The target is a DUF4365 domain-containing protein from Planctomycetota.

Target sequence: MMTFDESGYAELGAVFLQLKASDSLVTSGQNFAYDLDIRDYNLWKIETQPVVLVLYDASVRRAYWLHVQEYFATASRRPRKGAKTVRVLVSRQQTVSRRAVARMRTLKNTFFFQLVEGAFDD

Starting nanobody, numbered sequentially along the chain: QVQLQESGGGLVQAGGSLRLSCAASGSIGILLLMGWYRQAPGKQRELVAHSLINGHTKYADSVKGRFTISRDNAKNTVYLQMNSLKPEDTAVYYCNADRLTADLELEDYWGQGTQVTVSS

Predicted structure:
């Protein structure tokens, strides 16, 4: 995903969106449960750009989101040895909204500013 | 700002077929869902069929086996093939879409509707 600043110019960096649509999401308490394929987990954990999982529930016409790398920063969330899937819990309160967009821009812009500062320190 | 334009409605005898089309134009973005609803006089608008971005489809029980939804991504168009039509299928058919905007907001859009009349 490319984003644009308030003047309409493209911002550097990217946020990768993984869109999963369902006729109804599986629930677990206060969260939605999504079983992530271990192959996707292994690709996304080493991805240098932020990966955001977006779950769309067609039954209520709502979408929810999660920053994948941040979610798996907690070791107890990581897959067990030999697992073919790992369960991701997405909060019902993490709705796709203008606030979510601002957080996603912050994620990619933090990476951009760090890269730019390193390039000019030499 | 998506515009949805339906076509293909009309009058048909029971047992006949019609194919509805809905073309999306404008700032398309990501269409998470495209689908069809219908409304008969004095009744609530009801789901007929929808197609999710990942290819999953859903049909109302009353149309399963008779109606088929499909998409042409190159034309941003969704189709509803209606076979074995019954008088009970008489309604205004509306195209509907859920769009994820560039600002990551969900917006829904509706077409103006197309009349389908099935005579006995």
């Amino acid at each position: 995903m490319m984003t644009f600043d308030e003047s309409g110019y493209a911002e550097l960096g990217a946020v990768f969106l993984q869109l999963k649509a369902s006729d109804s999401l599986v629930t677990s308490g206060q969260n939605f449960a999504y079983d992530l394929d271990i192959r996707d987990y292994n690709l996304w954990k080493i991805e240098t750009q932020p990966v955001v999982l977006v779950l769309y529930d067609a039954s209520v016409r709502r979408a929810y989101w999660l920053h994948v790398q941040e979610y798996f920063a907690t070791a107890s969330r990581r897959p067990r040895k030999g697992a073919k899937t790992v369960r991701v819990l997405v909060s019902r309160q993490q709705t796709v909204s203008r606030r979510a967009v601002a957080r996603m821009r912050t994620l990619k812009n933090t990476f951009f500013f760090q890269l730019v500062e390193g390039a000019f320190d030499d | 700002q998506v515009q949805l334009q339906e076509s293909g409605g009309g009058l048909v005898q029971a047992g006949g077929s019609l194919r509805l089309s809905c073309a999306a134009s404008g700032s398309i973005g990501i269409l998470l869902l495209m689908g069809w609803y219908r409304q008969a006089p004095g009744k609530q608008r009801e789901l007929v069929a929808h197609s999710l971005i990942n290819g999953h489809t859903k049909y109302a029980d009353s149309v399963k086996g008779r109606f088929t939804i499909s998409r042409d991504n190159a034309k941003n168009t969704v189709y509803l093939q209606m076979n074995s039509l019954k008088p009970e299928d008489t309604a205004v058919y509306y195209c509907n879409a859920d769009r994820l905007t560039a600002d990551l907001e969900l917006e829904d859009y509706w077409g103006q509707g197309t009349q389908v009349t099935v005579s006995s």

All structures and effects described here are computed predictions, and none has been confirmed by experiment.

In the binder's CDR1, L32 packs against the target's Y56. What does L32R do? It is predicted to impair binding severely, and no reliable pose emerges. A long, charged side chain probably suits this aromatic contact less well than leucine.

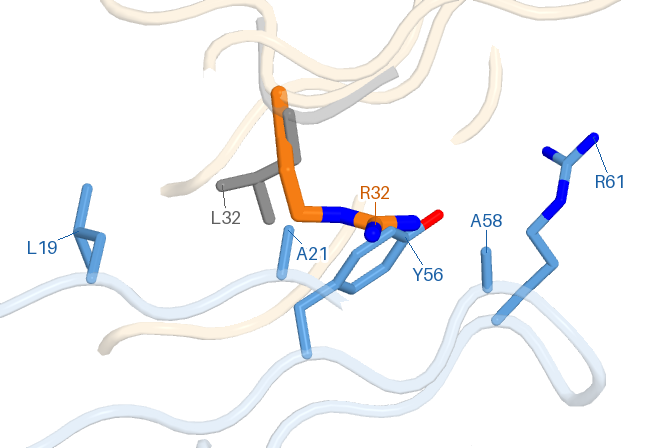
L32R laid onto the earlier pose near target L19, A21, Y56, A58 and R61, with the old side chain gray, the new one orange and target residues blue. Here and below, any dashes link polar atoms that lie close in one sampled model; some don't hold up in repeat predictions, and the text doesn't count them.

Binder L52 rests on target A21 and S22, D98 bonds to target Y56 and R61, L104 grazes the surface, and E105 pairs with target R98. How do L52Y, D98Y, L104S and E105Q fare together? The variant underperforms badly in silico and cannot be placed with confidence. Added bulk or lost charges could be responsible.

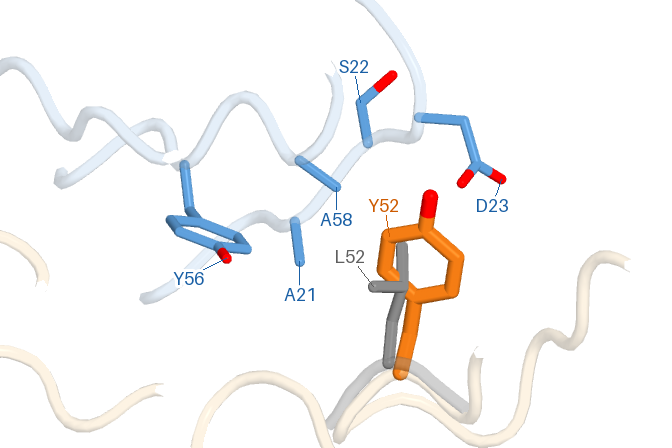
L52Y laid onto the earlier pose, beside target A21, S22, D23, Y56 and A58.

What about L32W, I53L, H56W and E105T? Binder L32 contacts target Y56, I53 skims target A21, H56 has no lasting partner, and E105 forms a salt bridge with target R98. By the model, this variant is less likely to bind. Its pose is uncertain, and no single mutation can be blamed.

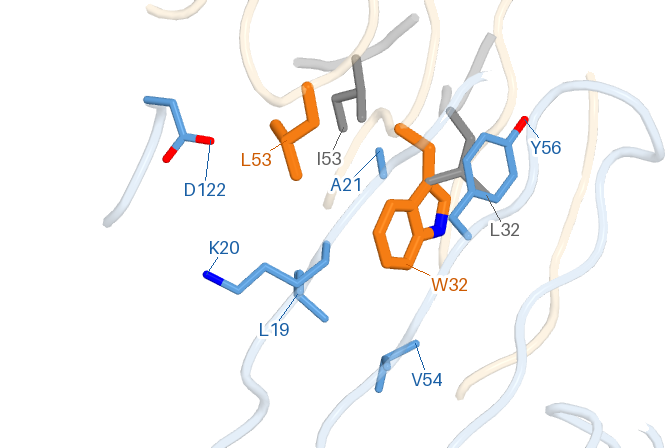
L32W and I53L with target L19, K20, A21, V54, Y56 and D122.

Binder N54 hydrogen-bonds to the backbone of target A21, D103 brushes target V101, and L106 lies against target Y56 and R62. What follows from N54T, D103W and L106Y? Predicted binding is about unchanged, so the starting nanobody remains the working design. In a shifted pose, T54 loses the hydrogen bond, W103 meets target T3, F4 and R105, and Y106 touches target Y56 and V96 while bonding to the R61 backbone. Gains and losses may cancel.

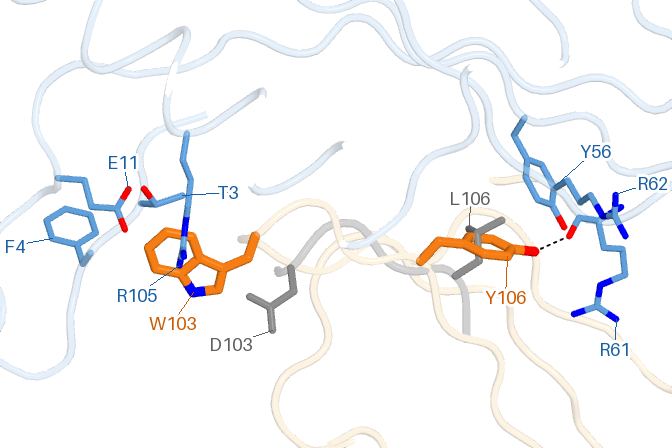
L106Y and D103W with target T3, F4, E11, Y56, R61, R62 and R105.

Binder L52 covers target A21 and S22, while I53, L100 and L104 make only glancing contacts. How does the combination L52G, I53L, L100Q and L104I perform? It is far less likely to bind, by the model, and has no dependable pose. Removing nonpolar surface at binder positions 52 and 100 is one possible cause.

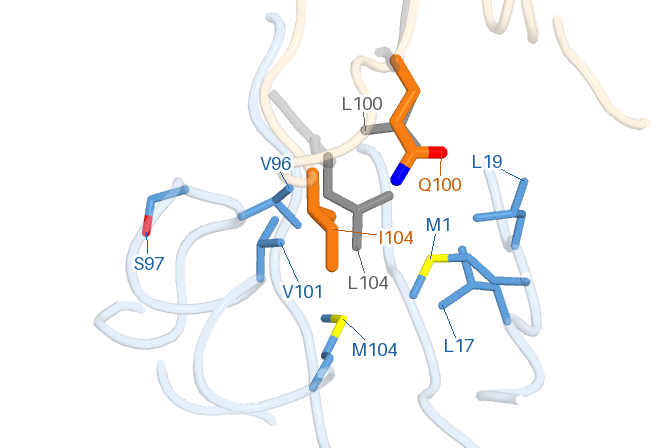
L104I and L100Q laid onto the earlier pose, near target M1, L17, L19, V96, S97, V101 and M104.

Binder L32 sits against target Y56, so what happens with L32Y alone? The variant underperforms in silico, with its placement unresolved. Arginine, tryptophan and tyrosine have all appeared here in poorer variants, suggesting limited room for side chains larger than leucine.

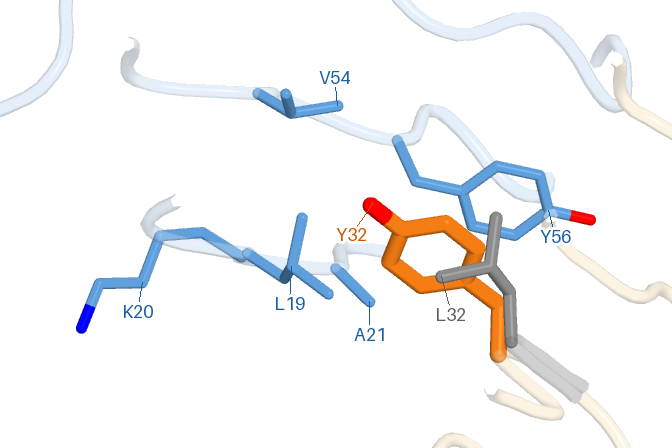
L32Y with target L19, K20, A21, V54 and Y56.

In the binder's CDR3, N96 hydrogen-bonds to target R61, L104 lightly touches target L17, V96, V101 and M104, and L106 contacts target Y56 and R62. What is the effect of N96Y, L104Y and L106H? Together they are predicted to impair binding greatly. Without a trustworthy pose, the cause stays unclear.

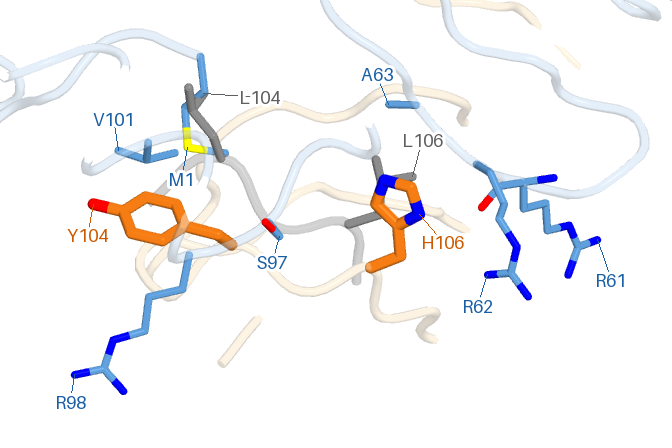
L104Y and L106H with target M1, R61, R62, A63, S97, R98 and V101.

How do L52N, L100M and D103G compare with the working design? Binder L52 packs against target A21 and S22, L100 grazes target L19 and V96, and D103 skims target V101. The model rates this variant less likely to bind and finds no convincing pose. Polar asparagine may replace leucine's packing poorly, though its effect is not isolated.

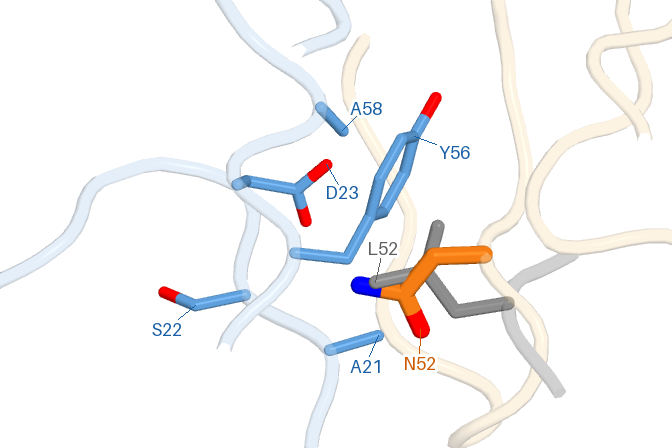
L52N with target A21, S22, D23, Y56 and A58.

Binder D98 hydrogen-bonds to target Y56 and forms a salt bridge with target R61. What does D98I change? It performs about the same in silico and is not kept. Isoleucine still packs against both residues, and as the pose shifts, binder D108 takes over the salt bridge, which may compensate.

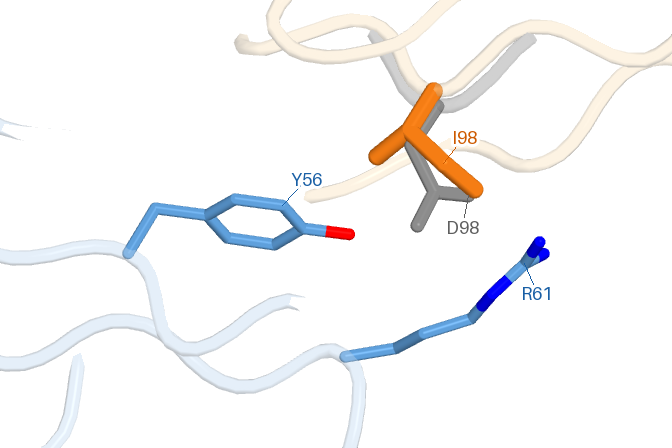
D98I with target Y56 and R61, the old binder laid onto the new pose.

Binder L104 makes only faint contact with target L17, V96, V101 and M104. What does L104P bring? It is predicted to improve binding greatly, and the variant becomes the working design. Proline settles against target V96. The pose shifts too: binder L52 reaches target A58, L100 meets target V54, and D98 pairs with target R98. Proline's restricted backbone may shape CDR3 for a closer fit.

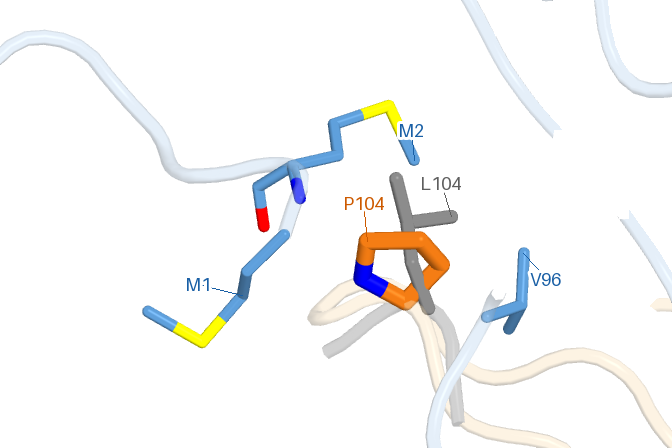
L104P with target M1, M2 and V96, the old binder laid onto the new pose.

Binder H56 lacks a steady partner, P104 rests on target V96, and L106 now packs against target Y56, R62, A63, V96 and R98 while bonding backbone to backbone with S97. Where do H56G, P104F and L106T lead? The variant outperforms the working design in silico and replaces it. F104 nestles among target L17, V52, V54, W65, M104 and F113. G56 has no stable contact, T106 touches target Y56 and bonds to the R61 backbone, and binder D98 loses its bridge to target R98. Filling a hydrophobic patch plausibly outweighs the losses, although the mutations are not separated.

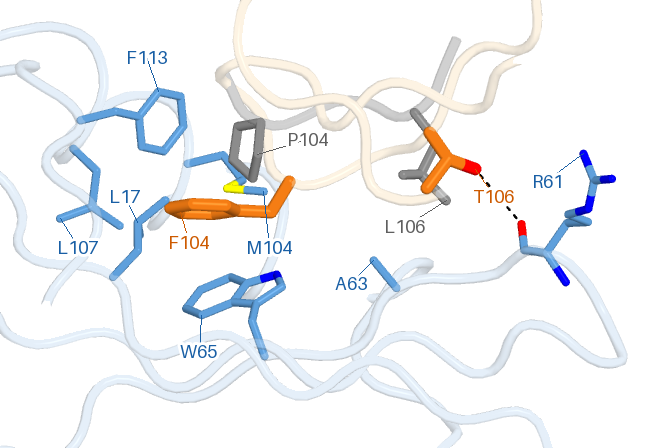
L106T and P104F with target L17, R61, A63, W65, M104, L107 and F113, the old binder laid onto the new pose.

What comes of N54D, D103E, T106L and D108E? Binder N54 bonds to the backbone of target A21, D103 now pairs with target K108, T106 contacts target Y56 and R61, and D108 has no regular partner. This variant is more likely to bind, by the model, and all four mutations carry forward. D54 keeps the hydrogen bond and adds packing on target K20, E103 loses its partner, and E108 forms a salt bridge with target R61. L106 packs against target R62, A63 and R98, with backbone hydrogen bonds to S97 and R99. That pairing and glutamate's longer reach may both contribute.

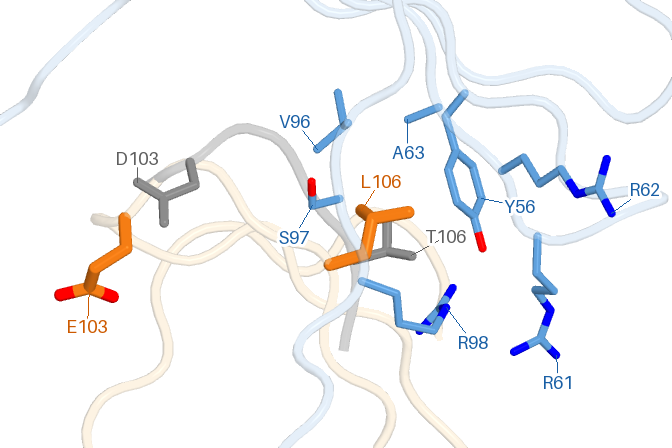
T106L and D103E with target Y56, R61, R62, A63, V96, S97 and R98, the old binder laid onto the new pose.

Binder L52 now spans target A21, S22 and A58. How does L52G fare alone? It underperforms sharply in silico. Glycine scarcely reaches target A21, and new contacts from binder L32 and L33 do not make up the difference. Leucine's packing appears important, consistent with every earlier replacement here.

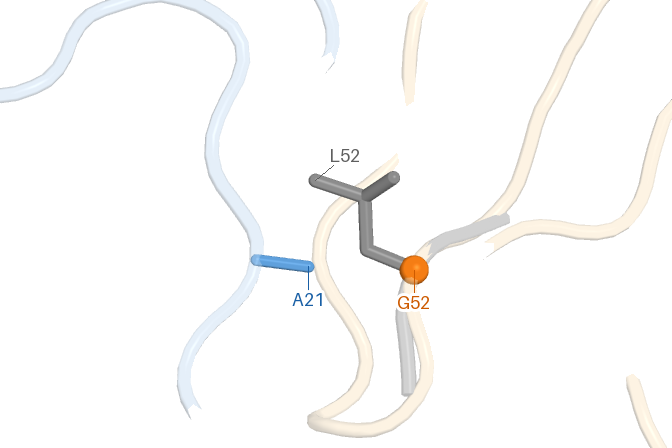
L52G with target A21, the old binder laid onto the new pose.

Binder N96 bonds to target R61, F104 sits among target L17, V52, V54, W65 and V96, and E105 lies against target S97. What do N96G, F104Y and E105D do? By the model, they make binding far less likely. G96 loses its contact, D105 only skims the target, and Y104 moves to target L12 and M104, bonding to the L12 backbone. Binder D54 also loses its hydrogen bond. Tyrosine's hydroxyl may be unwelcome in the hydrophobic patch, but the other mutations could share the blame.

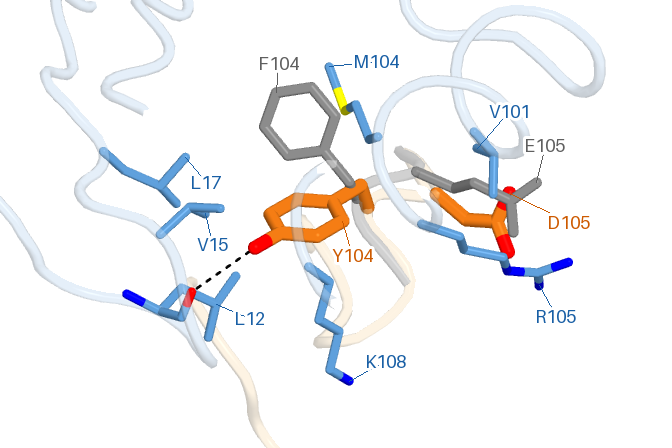
F104Y and E105D with target L12, V15, L17, V101, M104, R105 and K108, the old binder laid onto the new pose.

Binder A102 has no persistent target contact. What does A102F do? Predicted binding stays about level, and the mutation is not kept. Phenylalanine finds no steady partner either, which probably explains the result.

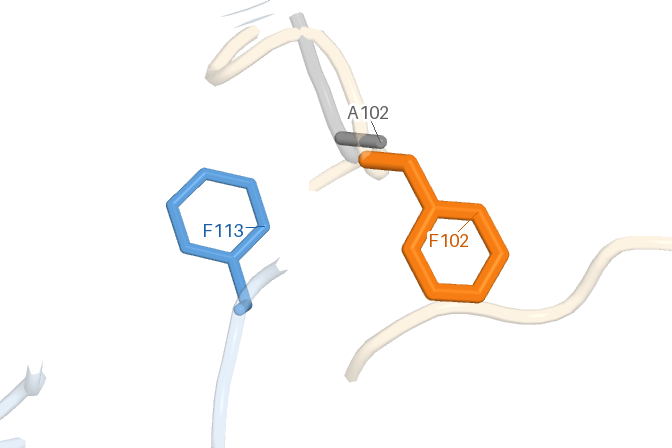
A102F with target F113, the old binder laid onto the new pose.

The best design overall carries N54D, H56G, D103E, L104F and D108E, with leucine restored at position 106. It far outperforms the starting nanobody in silico, and its modelled interface is confident.

Final sequence: QVQLQESGGGLVQAGGSLRLSCAASGSIGILLLMGWYRQAPGKQRELVAHSLIDGGTKYADSVKGRFTISRDNAKNTVYLQMNSLKPEDTAVYYCNADRLTAEFELEEYWGQGTQVTVSS

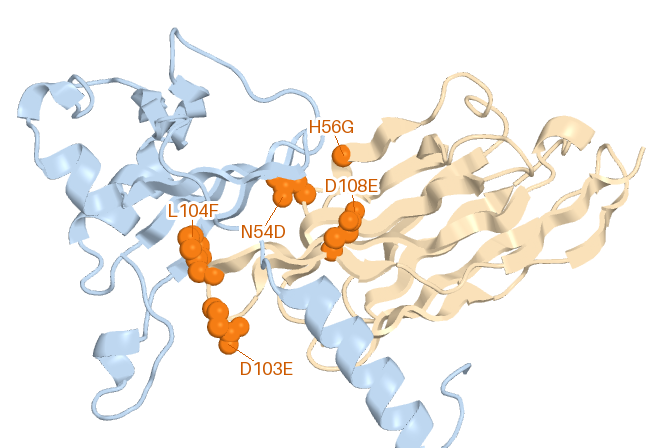
The final complex, with the target pale blue, the binder pale orange and side chains that differ from the start as orange spheres.

Against this target, the predictions favor nonpolar packing supported by polar contacts. Single mutations argue most directly for leucine at binder position 32, against target Y56, and at 52, over target A21, S22 and A58. At 104, proline beats leucine, and the best design uses phenylalanine to fill the patch around target L17, V52, V54 and W65. Binder L106 adds packing and backbone pairing along target S97 to R99.

Around this core, the favored design offers acidic partners to the target's arginines: binder D98 to R98, E107 to R99 and E108 to R61. Binder Y37 and N96 also hydrogen-bond to target R61, H50 to target D23, and D54 to the backbone of target A21.

The predictions discourage larger or charged residues at binder position 32 and glycine at 52. With less certainty, since these changes come in combination, they also disfavor tyrosine at 104 and replacing N96 or E105. Extra bulk at 102 brings no predicted gain.